# Reading substitutions in a minibinder against a RidA family protein

The starting design is a helical minibinder of 64 residues, and the model cannot place it with confidence on its target, a RidA family protein from Chloroflexota.

Target sequence: MARKVLHIPGKWHGGQPIPPATKTGPLVTSGGVMGLNPDTNEVPEDIAEQAKWAFEHVRRIMAAAGGTTDDIAHMNVFVKSRDARPIINEEWVAMFPDEESRPTRHTIQNDNLAGNMQLQLQFTAYVA

Starting design: MSEEDRELKKKLVAQLLERRPVRRKLAALSPAGSKDQAAIAGLEAKLALFDAFEDAYQERFGDQ

All structures and binding effects described here are inferred by computation, not measured. Each step alters the baseline, the best design so far, and is compared with it. Target residues are marked as such; all others belong to the binder.

## Step 1: Tyrosine in place of Arg24, lysine in place of Pro31

Problem: How does the design fare with these two substitutions in its first helix?

Solution: Tyr24 and Lys31 together rank better and form the new baseline. The binder now takes a definite position, with Tyr24 resting against target Lys52 and hydrogen bonding to target Glu91. Lys31 makes no lasting contact, though removing proline may steady the helix. Neither substitution can be credited alone.

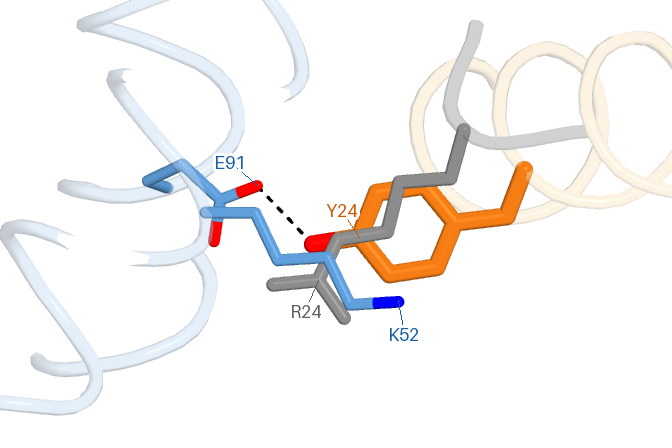
Tyrosine (orange) in place of Arg24 (gray), with target Lys52 and Glu91 (blue). Dashes in these pictures mark polar contacts in a single prediction; the discussion ignores those that don't recur across predictions.

## Step 2: Phenylalanine in place of Leu16, arginine in place of Gln64

Problem: What follows from changing the first helix and the tail together?

Solution: Phe16 with Arg64 is disfavored by the calculation, so the baseline stays. Leu16 lies against target Asn89, Glu90 and Val93, while Gln64 only grazes target Arg85. The variant has no reliable placement. The rigid ring may fit poorly, but its effect cannot be separated from the arginine's.

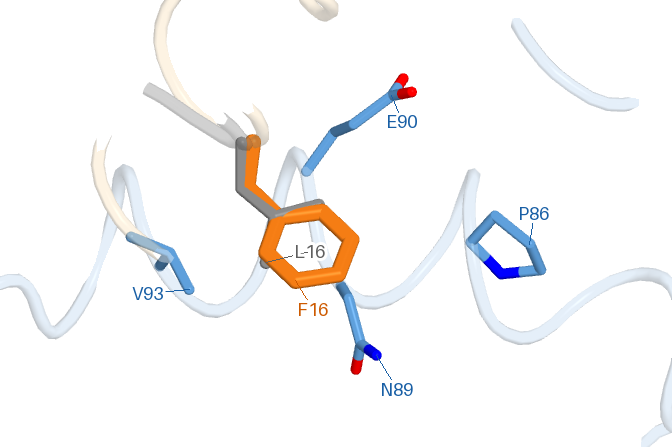
Phenylalanine in place of Leu16, with target Pro86, Asn89, Glu90 and Val93.

## Step 3: Arginine in place of Glu54

Problem: What does reversing this charge in the second helix do?

Solution: Arg54 scores below the baseline and is dropped. Glu54 sits against target Pro86, and with arginine the binder's position becomes uncertain. Either the greater length or the positive charge could be responsible.

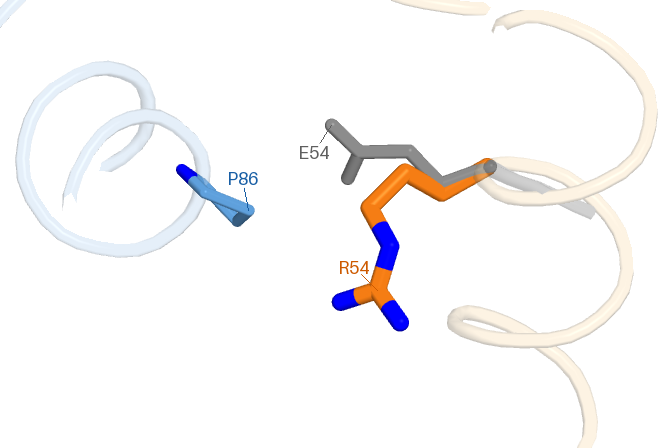
Arginine in place of Glu54, with target Pro86.

## Step 4: Proline in place of Arg19

Problem: How does proline compare with this first-helix arginine?

Solution: Pro19 brings a large predicted loss and is discarded. Arg19 hydrogen bonds to the backbone of target Pro86 and lies along target Glu90, forming a salt bridge. The variant cannot be placed confidently. Proline can supply neither polar interaction and probably distorts the helix too.

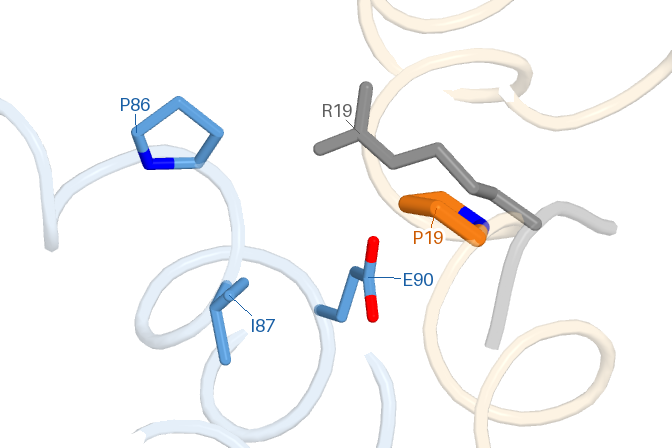
Proline in place of Arg19, overlaid on the baseline's pose, with target Pro86, Ile87 and Glu90.

## Step 5: Asparagine in place of Arg23

Problem: What happens with a neutral amide one helical turn along?

Solution: Asn23 ranks far worse, leaving the baseline unchanged. Arg23 presses against target Ile87 and Glu90, pairing its charge with the latter. Asparagine leaves the binder without a clear position, plausibly because it lacks both the reach and the charge.

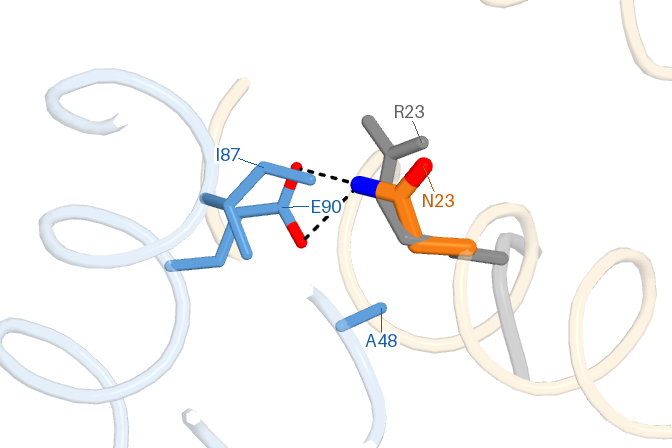
Asparagine in place of Arg23, with target Ala48, Ile87 and Glu90.

## Step 6: Phenylalanine in place of Tyr24

Problem: What is the effect of removing this ring's hydroxyl?

Solution: With Phe24 the design is less likely to bind, by the model, so tyrosine stays. Tyr24 touches target Lys52 and hydrogen bonds to target Glu91. Phenylalanine cannot make that bond, which may explain why the variant's placement is uncertain.

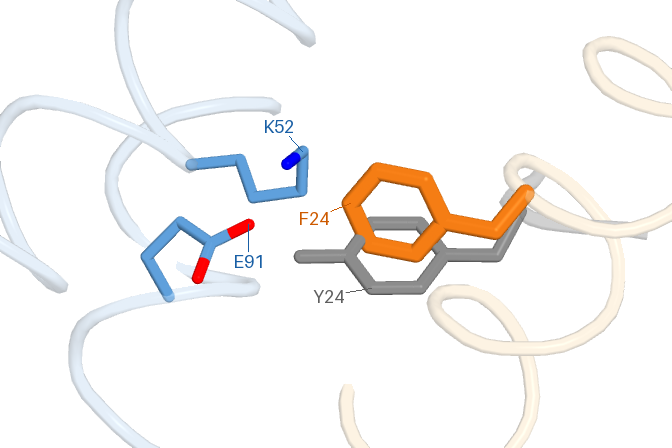
Phenylalanine in place of Tyr24, with target Lys52 and Glu91.

## Step 7: Glutamate in place of Gln64

Problem: How does an acidic side chain fare at the chain's end?

Solution: Glu64 ranks about level with the baseline and is not adopted. Glutamine brushes target Arg85, and glutamate only skims target Arg82 and Arg85. The charges are complementary, but the tail may be too mobile to benefit.

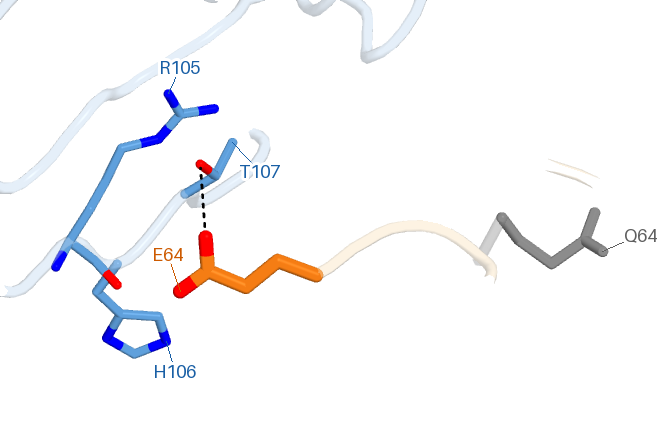
Glutamate in place of Gln64, with the old binder overlaid on the new pose and target Arg105, His106 and Thr107 drawn.

## Step 8: Methionine in place of Leu16, arginine in place of Asp63

Problem: What comes of pairing a hydrophobic exchange with a charge reversal in the tail?

Solution: Met16 with Arg63 scores about the same, and neither is carried forward. Like leucine, methionine covers target Asn89, Glu90 and Val93. Arg63 gives up aspartate's salt bridge to target Arg85 and finds no steady partner. Elsewhere, Tyr24 gains packing against target Glu91, while Glu54 leaves target Pro86. These effects may be small or may cancel.

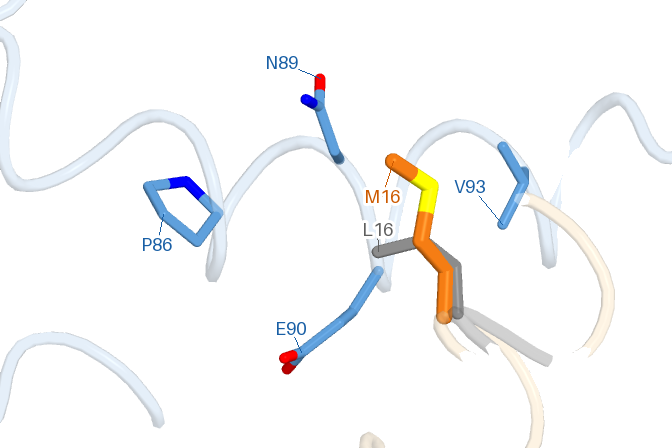
Methionine in place of Leu16, with target Pro86, Asn89, Glu90 and Val93.

## Step 9: Leucine in place of Arg20

Problem: How does a hydrophobic side chain do at this first-helix position?

Solution: Leu20 is strongly disfavored by the calculation and is set aside. Arg20 stretches across target Glu90, Glu91 and Ala94, with a salt bridge to that Glu91. The leucine variant has no dependable pose. Arginine's contacts apparently outweigh any repulsion from nearby target Arg59.

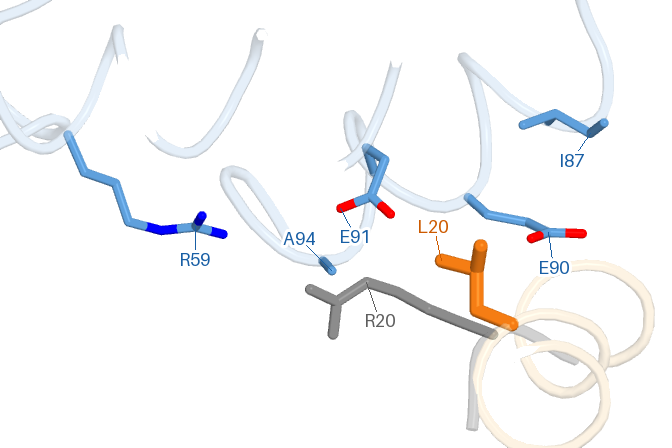
Leucine in place of Arg20, overlaid on the baseline's pose, with target Arg59, Ile87, Glu90, Glu91 and Ala94.

## Step 10: Isoleucine in place of Arg20

Problem: What if the side chain branches closer to the backbone?

Solution: Ile20 scores far below the baseline, which keeps arginine. Again the binder's position is unresolved. Neither isomer can form the salt bridge to target Glu91, suggesting that charge and reach matter more than branching.

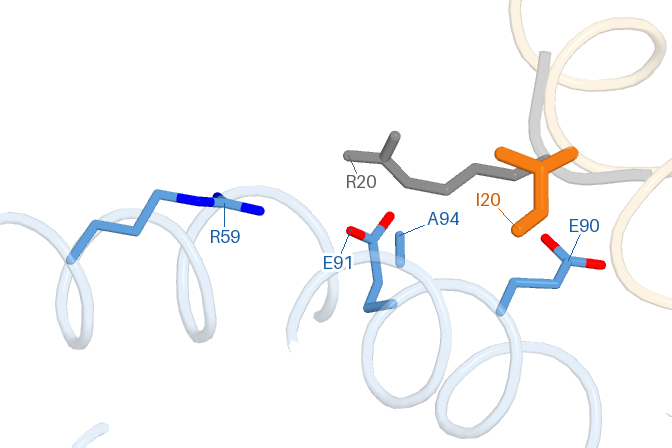
Isoleucine in place of Arg20, overlaid on the baseline's pose, with target Arg59, Glu90, Glu91 and Ala94.

## Step 11: Tyrosine in place of Leu12

Problem: What does a polar aromatic residue do earlier in the first helix?

Solution: Tyr12 gives a large predicted gain and joins the baseline. Leucine has no consistent target contact, whereas tyrosine hydrogen bonds to target Asn89, probably because its ring carries a hydroxyl far enough out. In the tail, the Gly62 backbone gains a hydrogen bond to target Arg85 as Asp63 loses its salt bridge there.

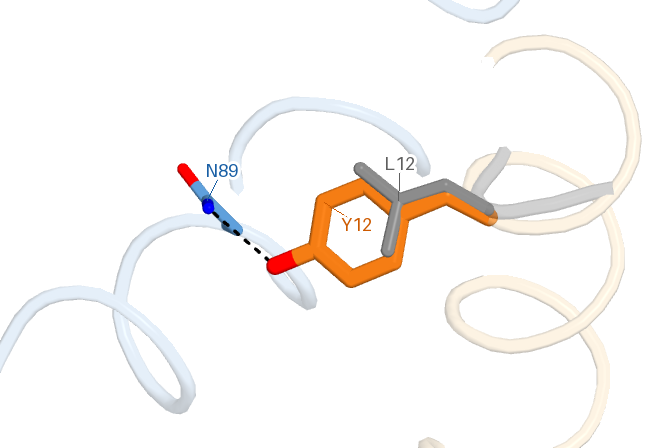
Tyrosine in place of Leu12, with target Asn89.

## Step 12: Methionine in place of Ala27

Problem: How does a longer side chain fare late in the first helix?

Solution: Met27 is favored by the calculation and carried forward. Alanine makes no steady contact, but methionine settles against target Ala48, Glu49 and Lys52. Its flexible chain likely suits the nonpolar carbons that even charged residues offer. Val13 also gains contact with target Val93, and Arg23 with target Ala48.

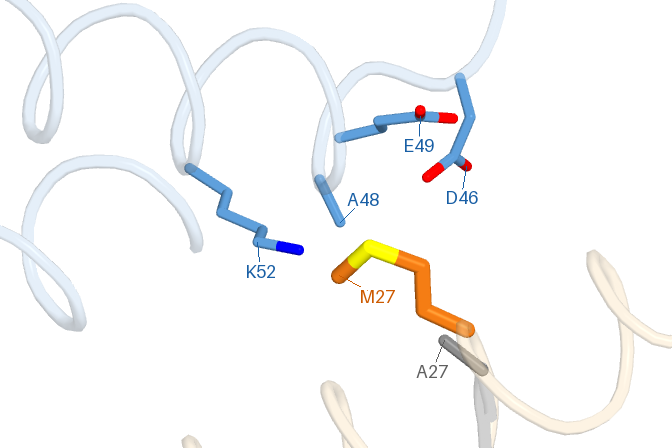
Methionine in place of Ala27, with target Asp46, Ala48, Glu49 and Lys52.

## Step 13: Valine in place of Arg20

Problem: With Tyr12 and Met27 present, how does valine compare with arginine?

Solution: Val20 ranks far worse and is not kept. It still touches target Glu90 but loses target Glu91 and Ala94, salt bridge included. As with leucine and isoleucine, a shorter nonpolar chain seems a poor match for this acidic surface.

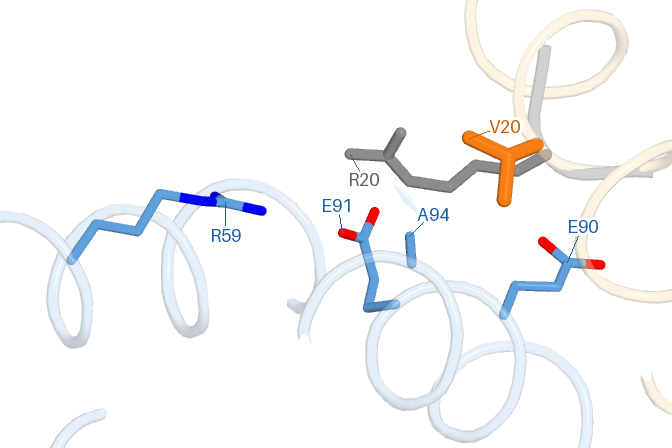
Valine in place of Arg20, with target Arg59, Glu90, Glu91 and Ala94.

## Step 14: Threonine in place of Glu54

Problem: What follows from a small polar residue at this second-helix position?

Solution: Thr54 makes the design much less likely to bind, by the model, and the baseline stands. The contact with target Pro86 disappears, as does the hydrogen bond from Arg19 to that proline's backbone. Glu54 may therefore help position Arg19.

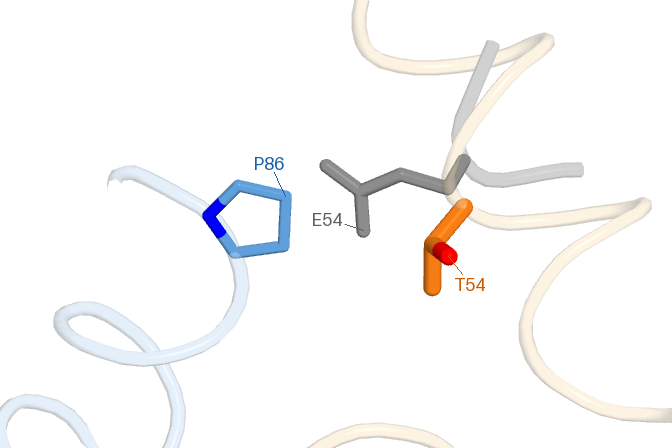
Threonine in place of Glu54, with target Pro86.

## Step 15: Methionine in place of Glu54

Problem: What about an uncharged side chain nearer glutamate's length?

Solution: Met54 produces a large predicted loss, so glutamate remains. Methionine also misses target Pro86, and Arg19 again loses its hydrogen bond there. Length alone seems insufficient. Together with arginine and threonine, this points to a role for the carboxylate.

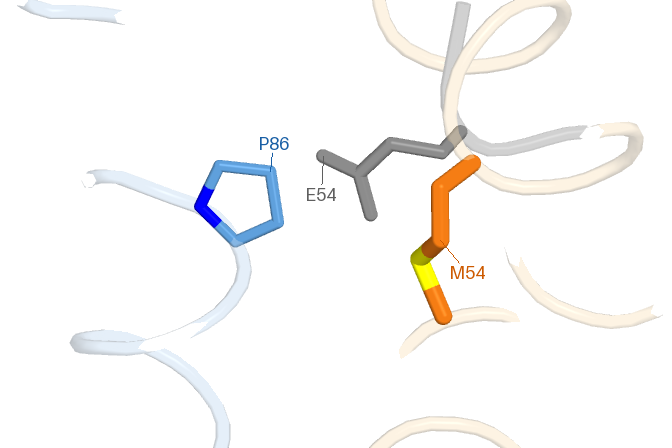
Methionine in place of Glu54, with target Pro86.

## Step 16: Threonine in place of Tyr12

Problem: How does a different hydroxyl-bearing residue compare?

Solution: Thr12 scores far below the baseline and is dropped. The hydrogen bond to target Asn89 goes with no steady contact replacing it, and Val13 parts from target Val93. A hydroxyl this close to the backbone presumably cannot span the gap.

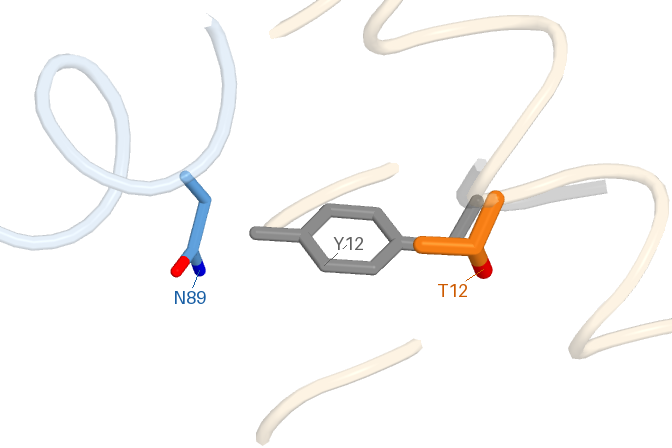
Threonine in place of Tyr12, with target Asn89.

## Step 17: Phenylalanine in place of Tyr24

Problem: How does this substitution fare on a baseline containing Tyr12 and Met27?

Solution: Phe24 again ranks worse, and tyrosine is retained. The ring still rests on target Lys52, but both the packing and the hydrogen bond with target Glu91 vanish. This supports the inference that the hydroxyl itself contributes.

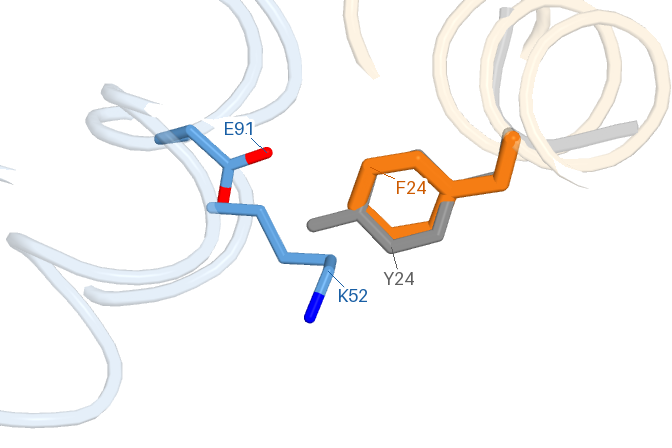
Phenylalanine in place of Tyr24, with target Lys52 and Glu91.

## Step 18: Aspartate in place of Gln58

Problem: What does an added negative charge in the second helix do?

Solution: Asp58 leaves the ranking essentially unchanged, and the baseline keeps glutamine. A salt bridge replaces the hydrogen bond to target Arg85, and the Asp63 backbone gains hydrogen bonds to target Arg82 and Arg85. The contacts do not explain why no predicted gain follows.

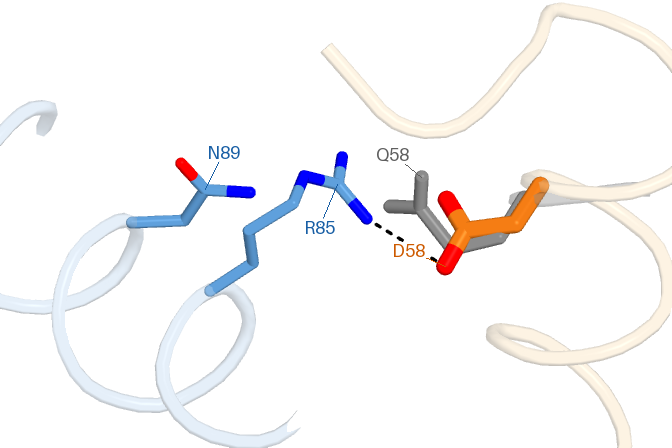
Aspartate in place of Gln58, with target Arg85 and Asn89.

## The resulting design

The best design is the baseline set in step 12, carrying Tyr12, Tyr24, Met27 and Lys31. It ranks far better than the start, and its interface is predicted with confidence.

Final sequence: MSEEDRELKKKYVAQLLERRPVRYKLMALSKAGSKDQAAIAGLEAKLALFDAFEDAYQERFGDQ

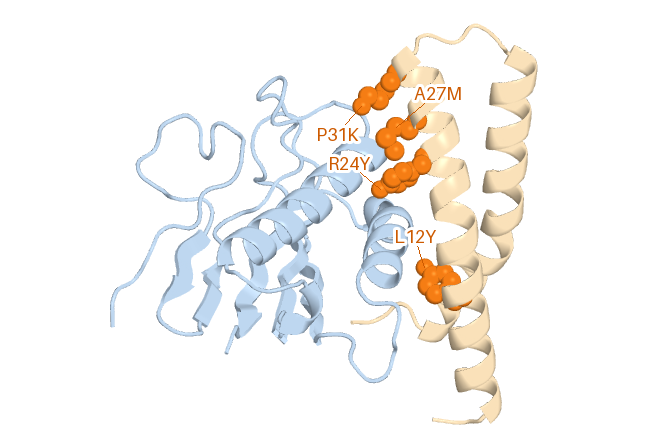
The whole final complex, with the target pale blue, the binder pale orange and side chains that differ from the start as orange spheres.

## What this target wants from a binder

The predictions favor a helix that presents long, positive side chains to the target's acidic pair: Arg19 and Arg23 to target Glu90, and Arg20 to target Glu91. On either side they favor tyrosines, which combine reach with hydrogen bonding: Tyr12 to target Asn89 and Tyr24 to target Glu91.

Nonpolar packing extends the modelled interface. Val13, Leu16 and Leu17 meet target Val93, while Met27 covers target Ala48, Glu49 and Lys52. Lys31 forms a salt bridge with target Glu49 in the final complex, though its separate value is untested. On the second helix, glutamate is preferred at position 54, beside target Pro86, while glutamine and aspartate at 58 serve about equally against target Arg85.

The predictions argue against shorter, uncharged replacements for the three arginines, removing the hydroxyl at 24, shortening the side chain at 12, and exchanging Glu54 for a neutral or positive residue. None of the variants with altered tail charges brings a predicted gain.